Biochemist: The target is the redox-sensing transcriptional repressor from Clostridium sp. KNHs216: MEEINPVPGPKAVRQSRKTDAVVLVGVGKLGKALMSYAGYSVYDLDILAGFDVDPRIIKKGAYGKPVYPVGRLNEICRRLDAKIGVITTPGSCAQPVCDALVKAGIVAVWNYSSVRLKAPPQVMVHHEDMTGSLRRLAEYASKH

The starting design is a 66-residue minibinder: SDEEKKIVEDLKKNRPRIFEKMYHLISIFAAGLGLSKEELKSKFDSLEDSARRLVNAMIDYYFEQQ

Here is the predicted structure of the unmutated complex.
């Protein structure tokens, strides 16, 4: 997935901008974990809002961030000028969610689901492999 | 165990950024995805011995802190 990004200060080395506005779809256990401070620090993401279908989660929000109904995805993404979408839905929902994010103007998708996604060529899709990341860290640290 | 504690102490002292990243990933599996200690360890059974011992030590450490 992403290179280990050292934190020499508040600046992101890969970009001249600070963090881009990020939205997350699927505020379940994994989605909540990523919306928390700990999830933010590993991936240098600033997740500003979540989307879900469960009215209880929408009413409550998560970790001080609002959660909107999925039906408002286009409106909210445009309002936030969101460029990055994180998918933490079940695999069966992931492709329709990706399609909806692309229609809403998202240009980069971080896919935490178990399925491969198809998107137009102008949209970057990154597949996150947390198991692989932990394996690589362990292999590196055990040898060095 | 005493061996595992030394593994974690060494990593935390000498490689603190790697320690933090491993701890955070483990927390996502455990708290976020709800995996038990045993379920999480089983994901890494195929690692070579030194890497597997390090991951297992970090998993044990995480759950002891809970």
């Amino acid at each position: 997935m992403e290179e280990i990004n050292p934190v020499p200060g508040p600046k992101a080395v890969r970009q001249s901008r600070k963090t881009d506005a990020v939205v997350l779809v699927g505020v379940g256990k994994l989605g909540k974990a990523l919306m928390s401070y700990a999830g933010y620090s590993v991936y240098d993401l600033d997740i500003l809002a979540g989307f879900d279908v469960d009215p209880r989660i929408i009413k409550k929000g998560a970790y001080g961030k609002p959660v909107y109904p999925v039906g408002r995805l286009n409106e909210i993404c445009r309002r936030l000028d969101a460029k990055i979408g994180v998918i933490t839905t079940p695999g069966s929902c992931a492709q329709p969610v990706c399609d909806a994010l692309v229609k809403a103007g998202i240009v980069a998708v971080w896919n935490y689901s178990s399925v491969r996604l198809k998107a137009p060529p102008q949209v970057m899709v990154h597949h996150e492999d947390m198991t692989g990341s932990l394996r690589r860290l362990a292999e590196y640290a055990s040898k060095h | 165990s005493d061996e595992e504690k030394k593994i974690v102490e060494d990593l935390k002292k000498n490689r603190p950024r790697i320690f933090e990243k491993m701890y955070h990933l483990i927390s996502i599996f455990a708290a976020g995805l709800g995996l038990s200690k045993e379920e999480l360890k089983s994901k890494f059974d195929s690692l070579e011995d030194s890497a597997r011992r390090l991951v297992n030590a970090m998993i044990d450490y995480y759950f002891e802190q809970q």

How does it sit?

Structural biologist: Every structure and binding effect here comes from computation, with nothing measured. Binder helix 2 lays I18, M22, L25, I28 and F29 along a largely hydrophobic target surface including L30, M130, L134 and L137. Helix 3 adds F44, while A51 and L54 in helix 4 meet target A138.

Biochemist: The first trial pairs I28V with F44L. What happens?

Structural biologist: Originally, I28 touches target L30 and M130, and F44 touches target T131, L134 and R135. Predicted binding is reduced, so the start remains the incumbent, our best so far. Valine reaches only target A33, and leucine loses T131. Both smaller side chains may fill the interface less well.

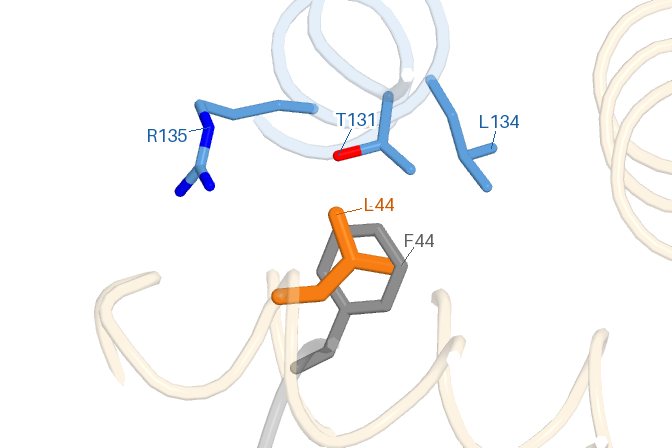
F44L is shown near target T131, L134 and R135, with the old side chain gray, the new one orange and target residues blue. Throughout, dashed lines are the polar contacts of just the one model drawn; the discussion ignores those that don't recur across predictions.

Biochemist: What about H24F, in helix 2?

Structural biologist: H24 has no steady target contact. The swap is predicted to be harmless, and the incumbent stays. Phenylalanine meets target L34 and Y37, without evident benefit.

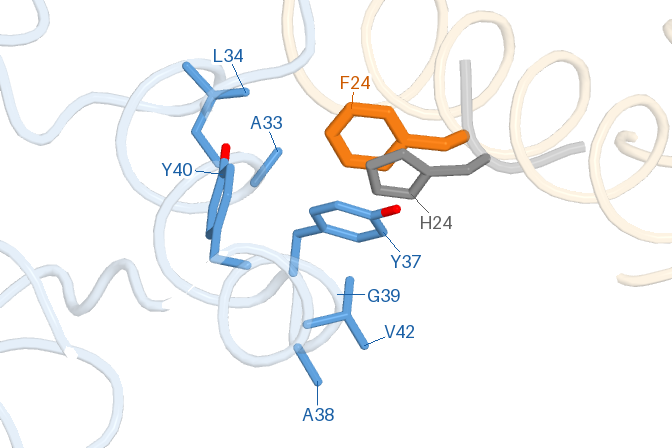
H24F is shown near target L34 and Y37.

Biochemist: And A51L with V55D?

Structural biologist: A51 rests against target A138 and E139, while V55 grazes A138. The pair is predicted to be very harmful and is dropped. No reliable pose emerges, so crowding by leucine or burial of aspartate's charge is only a guess.

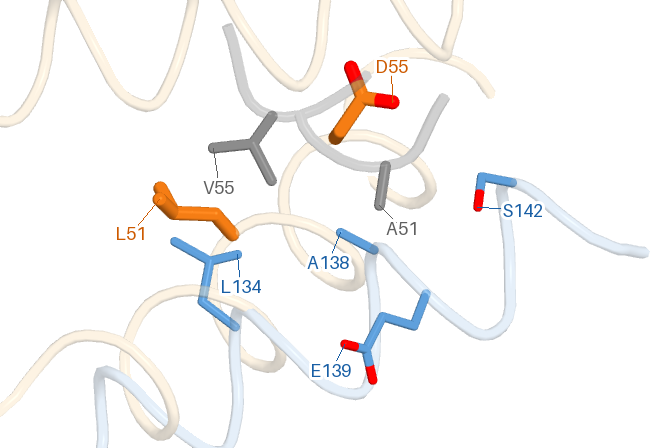
A51L and V55D are laid onto the earlier design's pose near target A138 and E139.

Biochemist: How does R17K fare?

Structural biologist: R17, in helix 2, lacks a steady target partner. Predicted binding is unchanged, so arginine stays. Lysine finds no partner either and preserves the charge, which probably explains it.

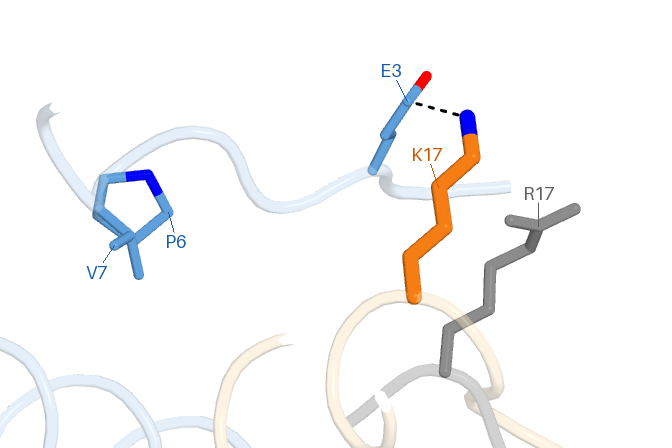
R17K is shown near target E3, P6 and V7.

Biochemist: What about R15Q with I28L?

Structural biologist: Loop residue R15 hydrogen-bonds to the backbone of target H144, and I28 touches target L30 and M130. Predicted binding is improved, making this the incumbent. Glutamine bonds to the backbone of target A141 instead, while leucine keeps isoleucine's partners and adds target A33 and L34. Broader hydrophobic packing may help, though this trial cannot divide the credit.

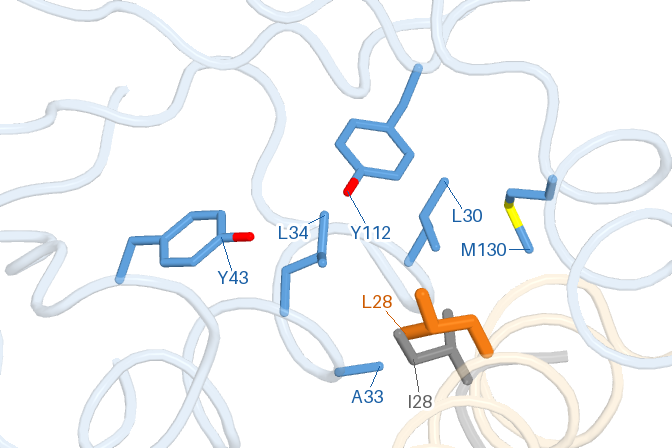
I28L is shown among target L30, A33, L34 and M130.

Biochemist: And I26F with L33D, both in helix 2?

Structural biologist: I26 grazes target L134, and L33 lies against target L30. Predicted binding is greatly reduced, and neither is kept. Phenylalanine meets target L134, but aspartate has no steady contact, and binder G32 loses its backbone hydrogen bond to target L30. A charge beside that hydrophobic patch is a plausible cause.

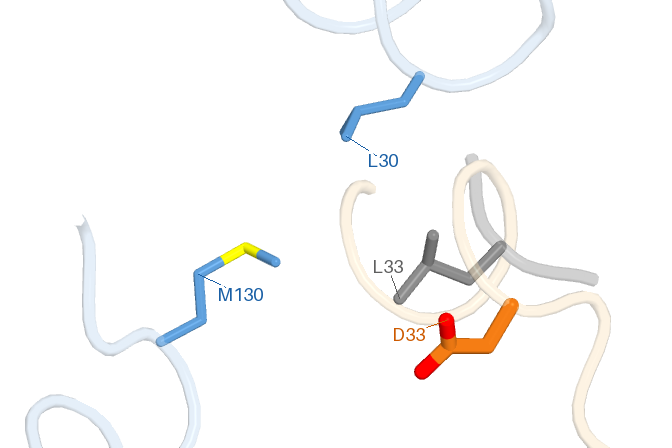
L33D is shown near target L30 and M130.

Biochemist: What does A51G do?

Structural biologist: It removes a methyl group from beside target A138 and E139. That is predicted to be harmless, and the incumbent stands. Glycine only brushes target A138 and S142, suggesting that alanine's packing contributes little.

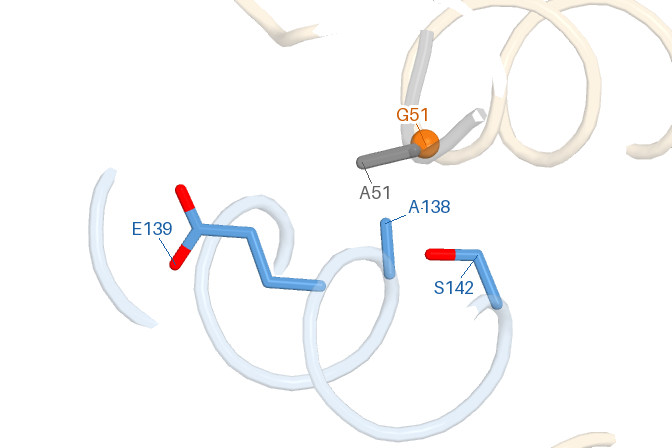
A51G is shown near target A138, E139 and S142.

Biochemist: And L25V?

Structural biologist: L25 touches target M130, S133 and L134. Predicted binding is unchanged, so leucine stays. Valine still reaches target M130 and L134, which apparently suffices.

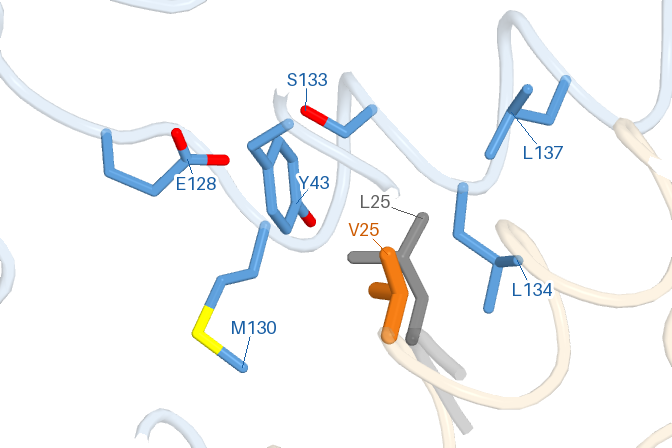
L25V is shown near target M130, S133 and L134.

Biochemist: What happens with L28I?

Structural biologist: L28 spans target L30, A33, L34 and M130. Going back to isoleucine is predicted to be harmful, so leucine remains. Isoleucine holds only target L34 and M130. These side chains are isomers, so shape probably matters: branching farther from the backbone seems to suit this site.

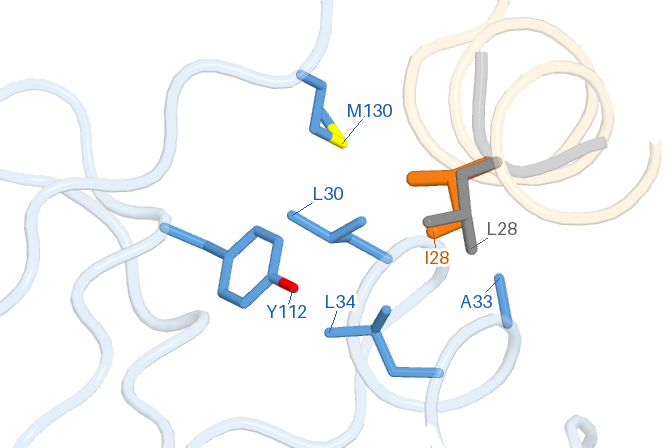
L28I is shown among target L30, A33, L34 and M130.

Biochemist: And next door, S27H?

Structural biologist: S27 makes no lasting target contact. The swap is predicted to be helpful and joins the incumbent. Histidine lies against target A33, hydrogen-bonding to its backbone and to target S36. The longer polar side chain seems to bridge a gap that serine cannot.

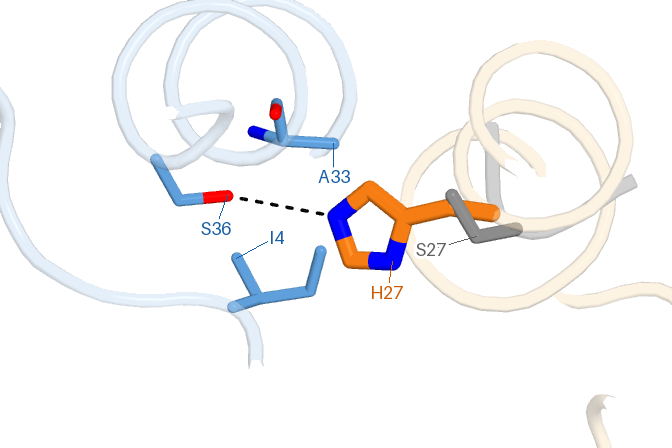
S27H is shown near target A33 and S36.

Biochemist: How about E20A with L28Y?

Structural biologist: E20, in helix 2, skims target Y37, while L28 sits among target L30, A33, L34 and M130. Predicted binding is sharply reduced, and the pair is discarded. Alanine has no steady contact, tyrosine loses target L34, and binder H27 loses its bond to target S36. The bulky ring may disturb its neighbors, though its effect is not isolated.

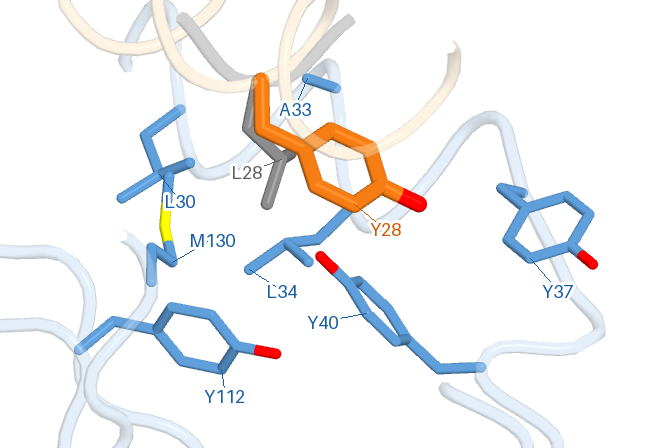
L28Y is shown among target L30, A33, L34 and M130.

Biochemist: And H27A with F29W?

Structural biologist: H27 bonds to target A33 and S36, and F29 covers target M130, T131 and L134. Together the swaps are predicted to be very harmful, so the incumbent holds. Alanine forfeits the hydrogen bonds, and tryptophan loses target L134. Lost bonding and excess bulk could both contribute.

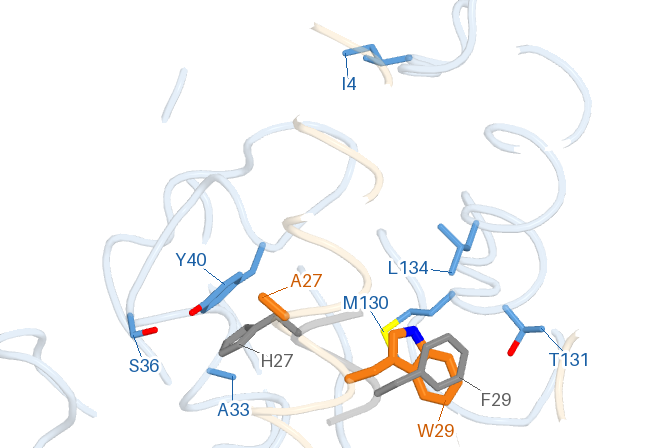
F29W and H27A are shown near target A33, S36, M130, T131 and L134.

Biochemist: What if H27A comes with K21E?

Structural biologist: K21, in helix 2, lies against target Y43 and L137, and H27 has those same bonds. Predicted binding is reduced, and neither is kept. Glutamate hydrogen-bonds to target Y43, while alanine has no steady partner. Either the charge reversal or the missing histidine could be responsible.

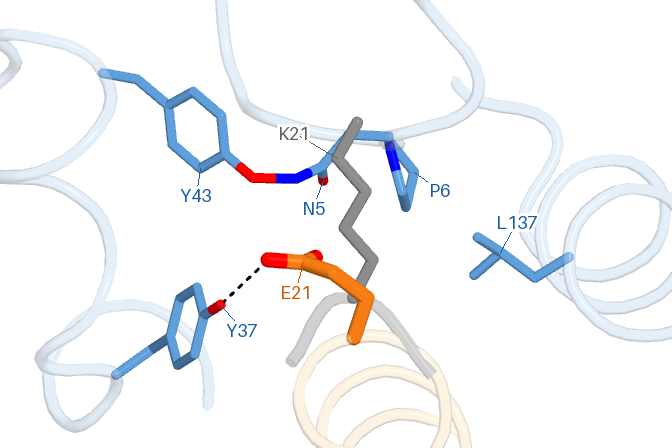
K21E is shown near target Y37, Y43 and L137.

Biochemist: And K21E with E48I?

Structural biologist: K21 again starts against target Y43 and L137, while loop residue E48 grazes target K143. This pair is predicted to be harmless, leaving the incumbent in place. Glutamate keeps target L137, and isoleucine makes no steady contact. That tolerance points toward H27A as the previous trial's liability.

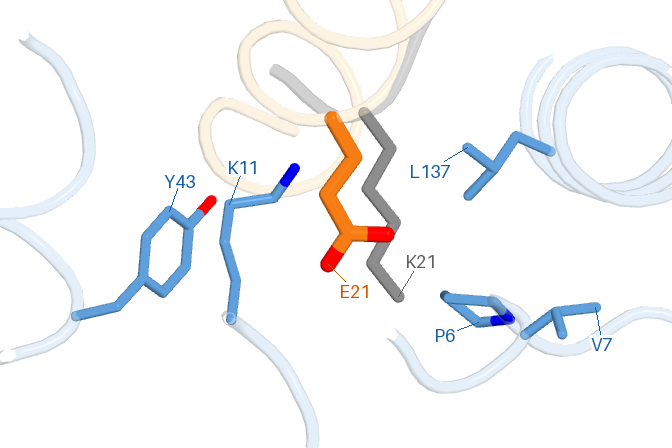
K21E is shown near target K11, Y43 and L137.

Biochemist: What about M22N with L54I?

Structural biologist: M22 touches target L134, L137 and A138, and L54 touches target A138, A141 and S142. Predicted binding is reduced, so both are dropped. Neither replacement reaches target A138, and asparagine also loses L137. Thinner hydrophobic coverage of this target helix is the likely cost.

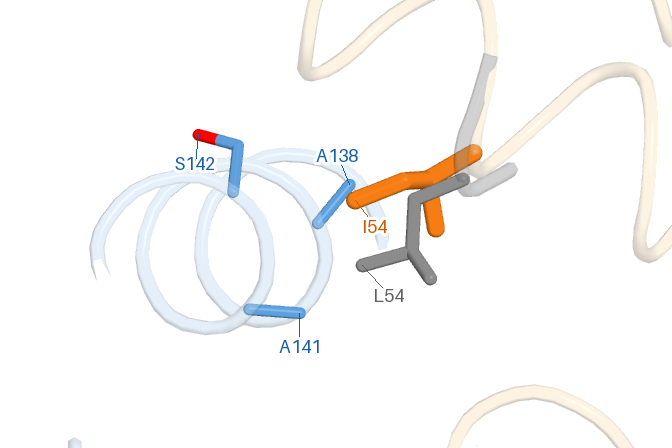
L54I is shown near target A138, A141 and S142.

Biochemist: And H24F with L25Q?

Structural biologist: H24 now touches target Y37, and L25 meets target M130, S133 and L134. Predicted binding is improved, and both enter the incumbent. Phenylalanine spreads across target L34, Y37 and L45, while glutamine keeps only L134. The ring's packing may help, but H24F alone is neutral in the starting design, so the gain could depend on glutamine or on earlier swaps.

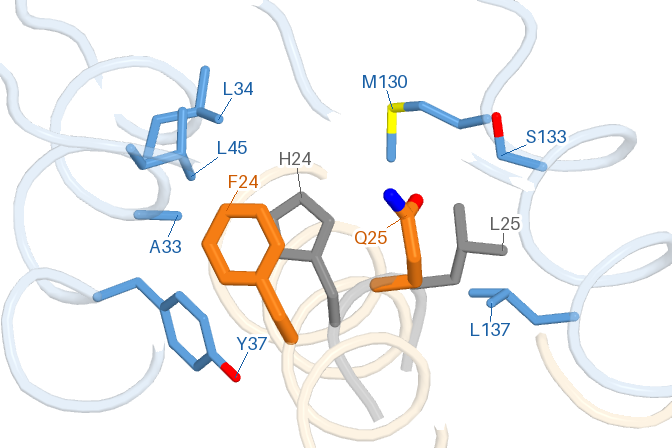
L25Q and H24F are shown near target L34, Y37, L45 and M130.

Biochemist: Which design is best overall?

Structural biologist: The one carrying R15Q, H24F, L25Q, S27H and I28L, with a confidently modelled interface and predicted binding greatly improved over the start: SDEEKKIVEDLKKNQPRIFEKMYFQIHLFAAGLGLSKEELKSKFDSLEDSARRLVNAMIDYYFEQQ

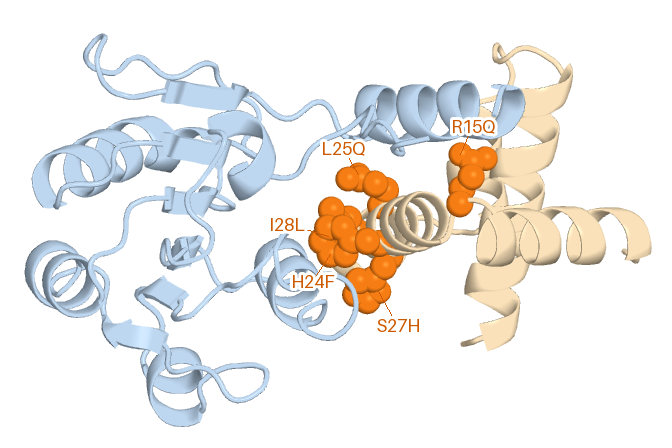
The whole final complex shows the target in pale blue and the binder in pale orange, with side chains that differ from the start as orange spheres.

Biochemist: So what does this target want from a binder?

Structural biologist: The predictions favor a largely hydrophobic helix 2 face against target L30, L34, M130, L134 and L137. The clearest preferences are leucine at binder position 28 and a hydrogen-bonding histidine at 27. Binder F24 with Q25 is favored as a pair, while Q15 is never tested alone. Binder M22, F29, L33, F44 and L54 supply nonpolar packing that seems worth keeping, and positions 17, 21 and 25 tolerate some change.

On the less certain evidence of paired swaps, the predictions disfavor aspartate at binder 33 or 55, tyrosine at 28, tryptophan at 29, asparagine at 22 and a large side chain at 51.